The target is L-threonylcarbamoyladenylate synthase from Thermoplasmata.

Target sequence: MGSENKQKMSLCILSAVDTLKKGKLVVYPTETLYGLGAVAFDERAVKKVFEAKQRPLTEPISIAVNGLEMVRKVARVNMVALKLYDAFLPGPLTLILKAEKGLSNLLVKGGKLGVRVPSHPIALKLITGVGAPLTSTSANLHGGQDPISLDIAKMQLGNRVSLYIEGGVLGGLPSTVVELTSDKPKVLRESIISKEDVLRVTNNG

Starting binder: MLTEEEERRERVRKRYKSRFQSLAIKYHRAKIKFRLRVRAVRREGGENAEEEIEELEEEFEEEEEEYPARFEELAEEMKAEM

In silico complex, binder last:
Amino acid sequence: MGSENKQKMSLCILSAVDTLKKGKLVVYPTETLYGLGAVAFDERAVKKVFEAKQRPLTEPISIAVNGLEMVRKVARVNMVALKLYDAFLPGPLTLILKAEKGLSNLLVKGGKLGVRVPSHPIALKLITGVGAPLTSTSANLHGGQDPISLDIAKMQLGNRVSLYIEGGVLGGLPSTVVELTSDKPKVLRESIISKEDVLRVTNNG
Amino acid sequence: MLTEEEERRERVRKRYKSRFQSLAIKYHRAKIKFRLRVRAVRREGGENAEEEIEELEEEFEEEEEEYPARFEELAEEMKAEM
């Protein structure tokens, strides 16, 4: 019963990790939308993400990491970022941070990098299994319908993706996005985590 | 052009999309509120902080356990209407 389903999911995750390590694309569930994943350090795979989405190369995408240690390998974490991390990550929050060196300009624009720690166990297991950040962008054509189900992702991306991981119907709201490249947080996109939630945490410590 | 059957299925998808979104928002807001409550208790650091946090964790865990079943029930309802 539940044991057999967990075993099938474990094998699916191992297959997906293998697929990602080979430079191929995987659609995976998060607590917000289905994401389109490639290993972030694999520039050719990242470029395939832009091609699959038909996304302008001038519009960088974020990455997903599995924890604070991995964040620090790719971005600078200031005091405000730590407060928001403690309050809301893992979860539906993307932090725009000053990037460290080593990532493609397809992910880093103006020295800035979007970073999220998703709370979905499948996403976390993929990142951990790969041992590196994954791209974190909705699994749809640029400007297309939000991928709250695997069917919607498949309709838009088709065979441009090597493996689709079923995670059911998702909530459909994107992450809240906060820029932390200066002393003052700037809410770029308000969603499940409100601007008031963010300011309460950053103002009051 | 959509047929009448395709139009019916699209109406079902839109109705259930809204219901899934409402449920997901409730779940995520509950998680956020829980995390902020725990954080507030830790910051105040009262004599019973660890006990208060444990009680909050138990309350939230009970609430959180309901959501997988609610999402699954909603998915089965949509499947039956499709």

Every structure and every verdict on binding here comes from computation, with no experimental measurement behind it.

What happens when the binder takes K17E, A24Q, H28R and R35M together? On its first helix, Lys17 grazes the target's Ile148, Ala24 rests on Gly171, His28 meets Glu31 and Ile192, and Arg35 hydrogen-bonds to the target backbone from Asp86 to Pro90. The mutant is expected to be a much weaker binder, so the starting design remains the incumbent. No reliable pose emerges; losing Arg35's hydrogen bonds is one of several possible causes.

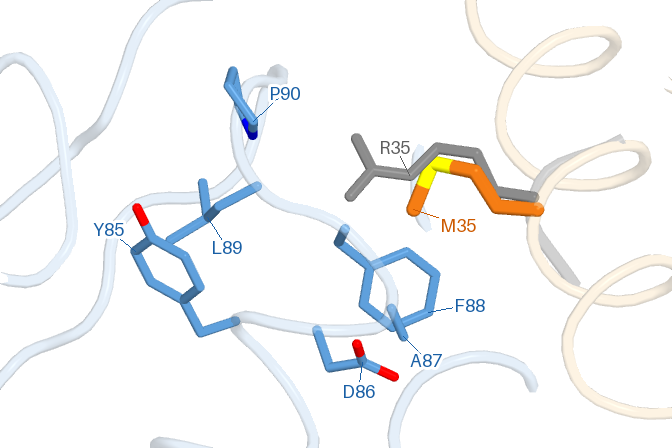
R35M laid onto the incumbent's pose near target residues Tyr85 to Pro90, with the old side chain gray, the new one orange and the target's residues blue. Each close-up shows one of several predicted models, with close polar atoms joined by dashes; only those that persist from model to model count as bonds in the text.

How about H28Y, I32V, L36D and R43I? Besides His28, these replace binder Ile32 and Leu36, which share the target's Phe88, and Arg43, which bonds to the backbone of target Asn204 and Gly205. A weaker binder is expected, and the incumbent stays. The pose shifts, with Tyr28 against target Pro92, Ile192 and Ile193, while the other three new residues hold no lasting contact. Removing hydrophobic cover from Phe88 may contribute.

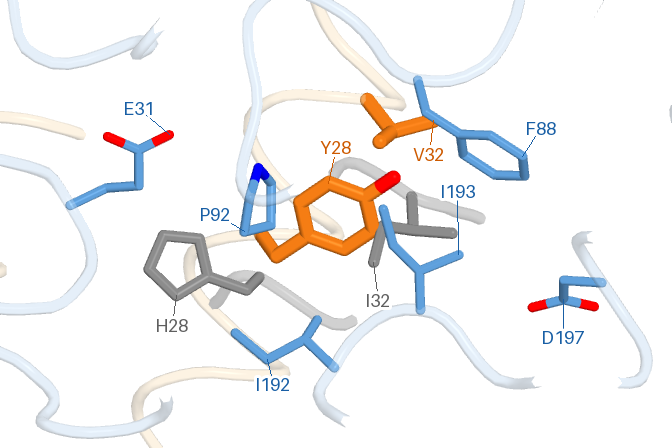
H28Y and I32V near target Phe88, Pro92, Ile192 and Ile193.

What does K31W do alone? The binder's Lys31 only brushes target Ser119. This mutant is expected to be a stronger binder and becomes the incumbent. Trp31 lies against target Phe88, Gly91 and Pro92, where a broad ring probably suits the nonpolar surface better than a flexible, charged chain. Binder Arg35 gives up some contacts, while Arg39 gains the target's Val201.

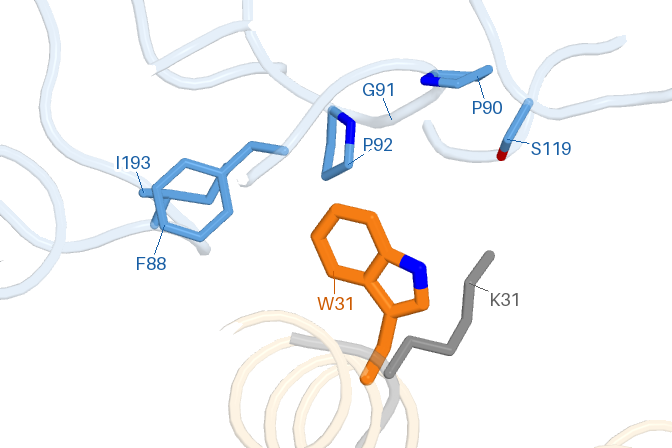
K31W with target Phe88, Gly91, Pro92 and Ser119.

Can lysine stand in for arginine in R39K? Binder Arg39 touches target Ala87 and Val201 and hydrogen-bonds to the latter's backbone. The result is expected to be a much weaker binder, and it cannot be placed on the target with confidence. Since the charge is unchanged, arginine's reach or its flat end probably matters more.

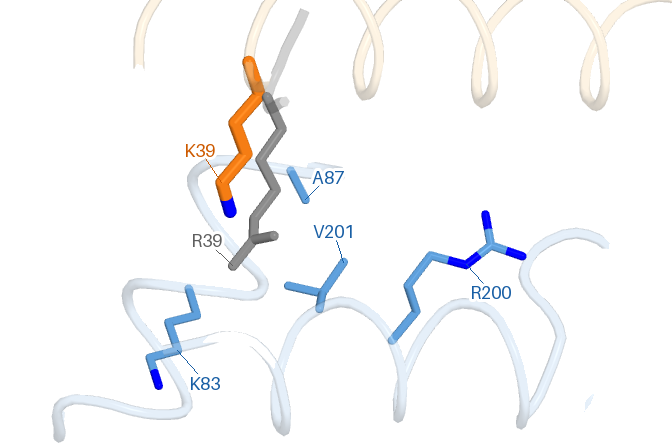
R39K with target Lys83, Ala87, Arg200 and Val201.

What comes of pairing A24F with H28D? Binder Ala24 sits on target Gly171, and His28 against target Glu31 and Ile192. This mutant is expected to be a far weaker binder than the incumbent, with no dependable pose. A ring may crowd the glycine loop, or aspartate may repel Glu31, but the two effects cannot be separated.

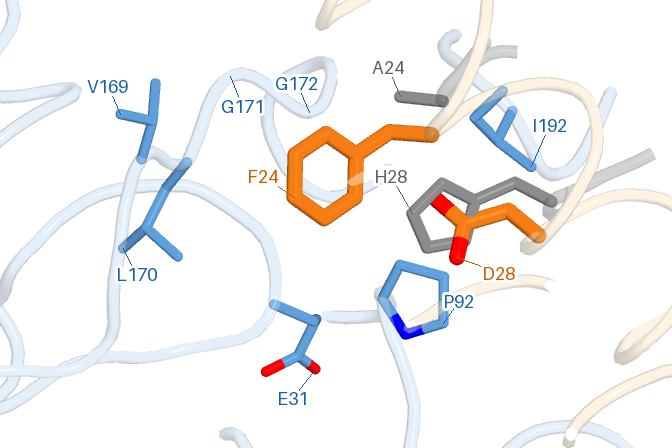
A24F and H28D near target Glu31, Gly171 and Ile192.

How does the binder respond to K17R, F20L, A24P and L36E? Lys17 skims target Ile148, while Phe20, Ala24 and Leu36 lean on target Val169, Gly171 and Phe88, respectively. Again a much weaker binder is expected, and no pose is trustworthy. Proline could disturb the helix, and glutamate would put a charge beside Phe88; either might be responsible.

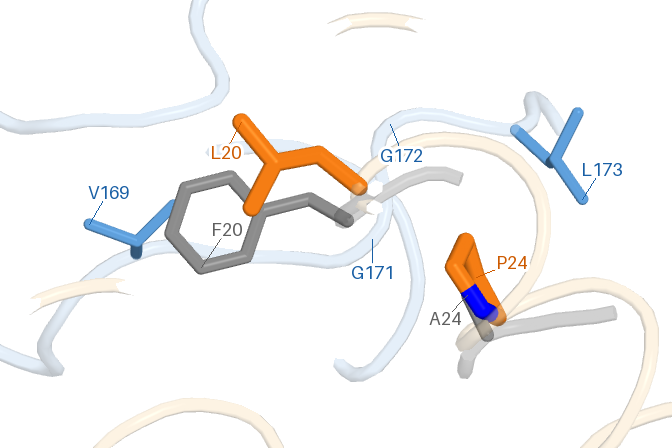
A24P and F20L laid onto the incumbent's pose near target Val169 and Gly171.

And L36T by itself? Binder Leu36 rests against the ring of target Phe88. With this substitution alone, the design is expected to be a much weaker binder. There is no convincing complex to inspect, but threonine is shorter, more polar and less suited to helices, so it plausibly fails to supply the hydrophobic contact.

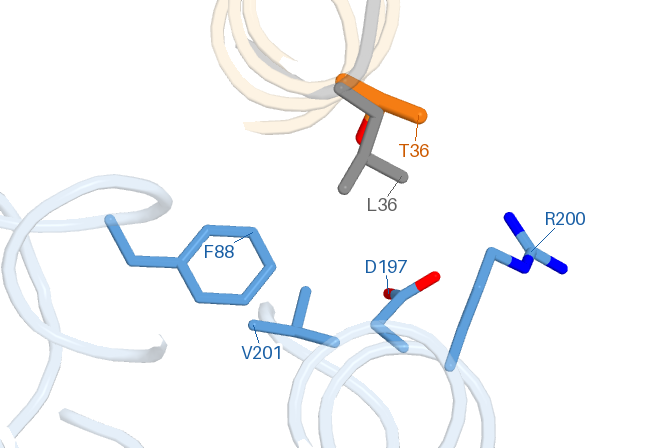
L36T laid onto the incumbent's pose near target Phe88, Asp197, Arg200 and Val201.

What if L36E comes with R39Q? The binder's Leu36 and Arg39 together cover target Phe88, Ala87 and Val201. The pair is expected to make a much weaker binder, leaving the K31W design as the incumbent. The pose is too uncertain to read, though both positions have already proved sensitive to single substitutions.

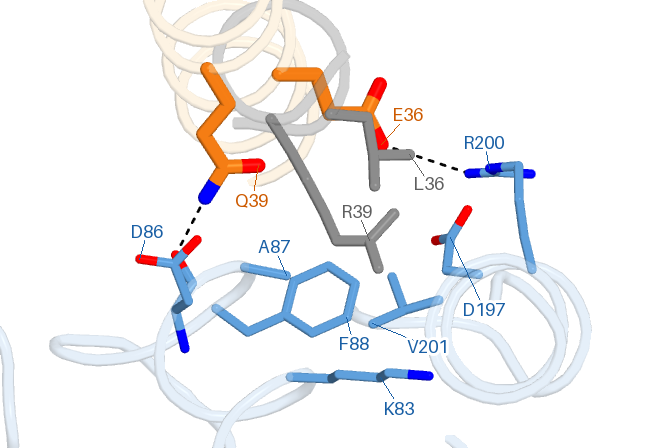
R39Q and L36E near target Ala87, Phe88 and Val201.

Does A40E make a difference? Binder Ala40 has no consistent contact with the target. The mutant is expected to be a stronger binder, and A40E joins K31W in the incumbent. Glu40 only just reaches target Arg200, so attraction between opposite charges is a tentative explanation. Elsewhere, binder Arg39 trades its hydrogen bond to target Val201 for a salt bridge with Asp86, and binder His28 picks up target Pro92.

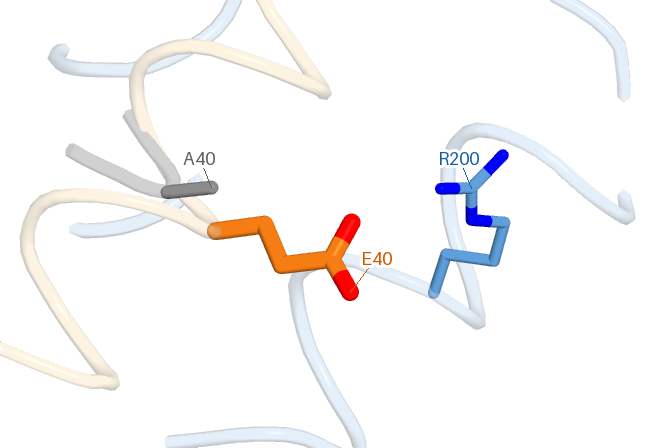
A40E beside target Arg200.

What follows from I25R? Binder Ile25 lies against target Leu173. The mutant is expected to bind about as well as the incumbent, which stays. Arg25 still touches Leu173, presumably using its hydrocarbon stem in place of isoleucine.

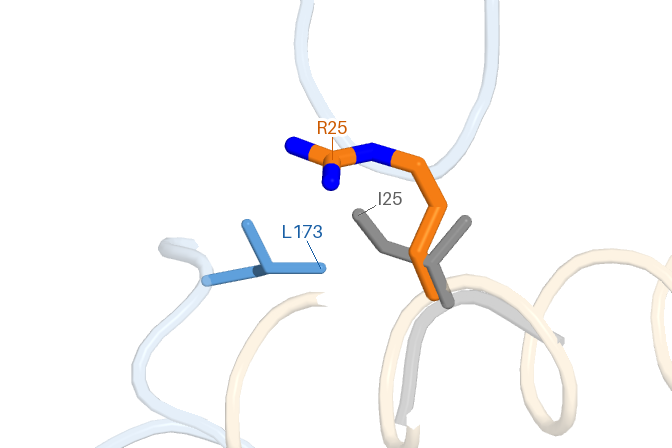
I25R beside target Leu173.

How does H28I fare? Binder His28 now touches target Pro92 and Ile192. This one is expected to be a much weaker binder and is dropped. Ile28 keeps Ile192 but loses Pro92, and binder Leu36 and Phe71 lose contacts too. A flat ring may fit here better than a branched chain, although the Pro92 contact alone cannot explain it, since I25R loses that too with little effect.

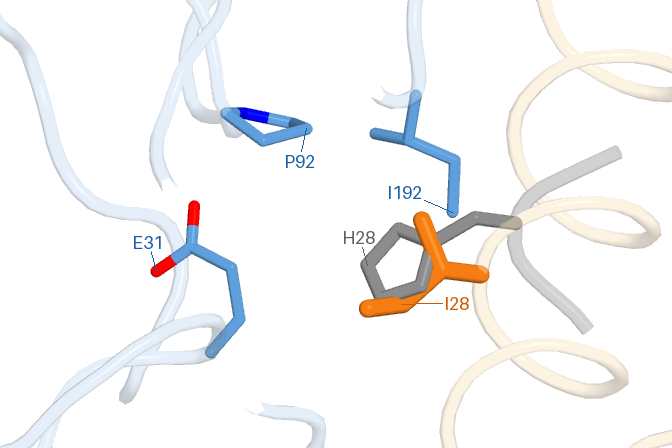
H28I with target Glu31, Pro92 and Ile192.

What about E10L and R13Y, near the start of the first helix? Binder Glu10 grazes target Gln145, while Arg13 forms a salt bridge with target Asp151 and touches Ile152. Together they are expected to give a stronger binder, and both enter the incumbent. Leu10 nestles against target Gln145, Ile152 and Met155. Tyr13 spreads across target Ile148, Ser149, Asp151 and Ile152, hydrogen-bonding to the serine and aspartate. Binder Arg9 takes over the salt bridge, so the pair probably adds nonpolar contact while Asp151 keeps a partner.

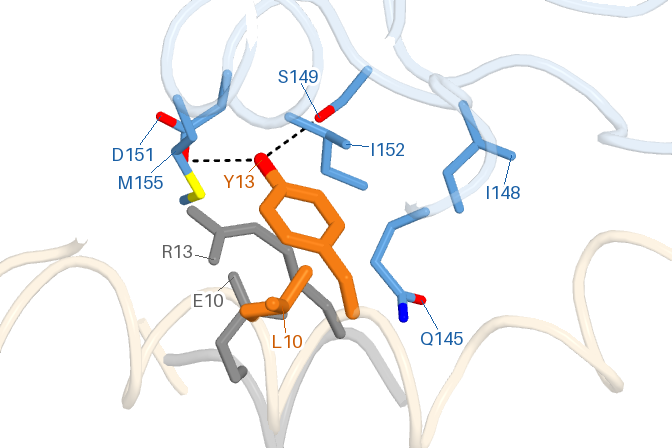
R13Y and E10L near target Ile148, Ser149, Asp151, Ile152 and Met155.

Where do R29H, L36W, E40Y and F71T lead? Binder Arg29 bonds to target Ile192 and Asp197, Leu36 touches Phe88 and Arg200, Glu40 skims Arg200, and Phe71, on the second helix, covers target Val169 to Gly171. Expected binding is essentially unchanged, so none is kept. Trp36 spans target Phe88, Asp197, Arg200 and Val201, while the other three new residues make little or no contact. Gains and losses may cancel.

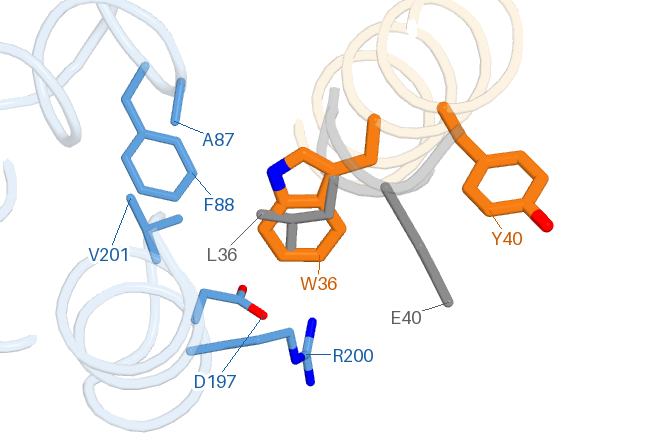
L36W and E40Y near target Phe88, Asp197, Arg200 and Val201.

Does I25R behave differently now that the binder carries Leu10 and Tyr13? Ile25 still rests on target Leu173. The mutant is expected to be neither a stronger nor a weaker binder, and isoleucine stays. Arg25 again preserves the contact, suggesting that this site has room for a charged tip.

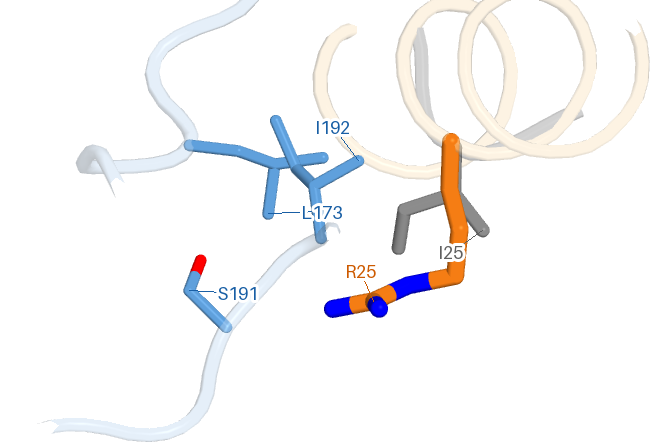
I25R with target Leu173, Ser191 and Ile192.

What is the effect of E6Q, Q21N, H28F and R39Y? Binder Glu6 touches target Met155, Gln21 meets Leu173, His28 sits on Pro92 and Ile192, and Arg39 pairs with Asp86 while touching Ala87. The mutant is expected to be a stronger binder, and all four substitutions are kept. Gln6 and Asn21 retain their partners, and Asn21 adds a backbone-to-backbone hydrogen bond with target Gly171. Phe28 contacts target Glu31, Pro92 and Ile192, while Tyr39 lies across target Asp86, Ala87 and Val201. Both rings may preserve the flat surfaces that histidine and arginine offer, but no single substitution can claim the gain.

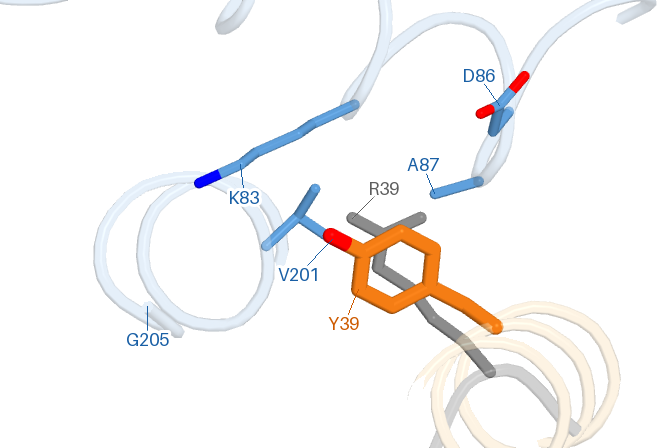
R39Y with target Asp86, Ala87 and Val201.

That mutant is the best design overall and is expected to be a much stronger binder than the start. It carries E6Q, E10L, R13Y, Q21N, H28F, K31W, R39Y and A40E.

Final binder: MLTEEQERRLRVYKRYKSRFNSLAIKYFRAWIKFRLRVYEVRREGGENAEEEIEELEEEFEEEEEEYPARFEELAEEMKAEM

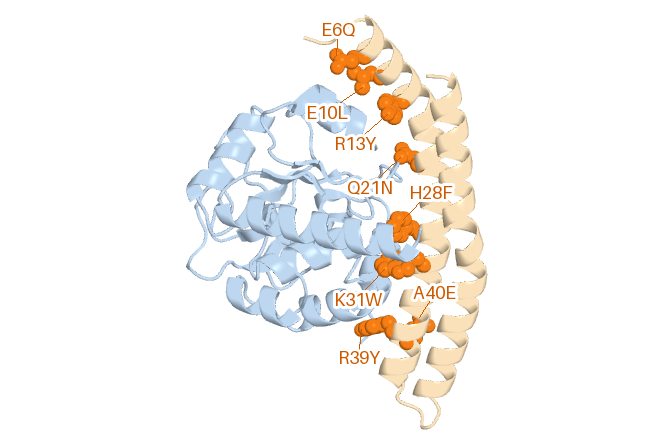
The final complex, with the target pale blue, the binder pale orange and the side chains that differ from the start as orange spheres.

The predictions favor a long helix that presents rings and hydrophobic side chains to the target's Phe88, Pro92 and Ile192. On the binder, that means tryptophan at 31, histidine or phenylalanine at 28, and a sizable nonpolar residue such as leucine at 36. Position 39 appears to need a long side chain with a flat end, either arginine or tyrosine. Glutamate is favored at 40, where it ends up in a salt bridge with target Arg200, and Leu10 with Tyr13 builds up the interface around target Ile152.

Binder Phe20, Ala24, Ile32 and Arg35 also hold contacts worth preserving, though they are only ever changed in combination, while position 25 accepts isoleucine or arginine. The clearest things to avoid are isoleucine at 28, threonine at 36 and lysine at 39. With less certainty, the predictions also disfavor acidic residues at 36, charged ones at 28, and bulk or proline at 24.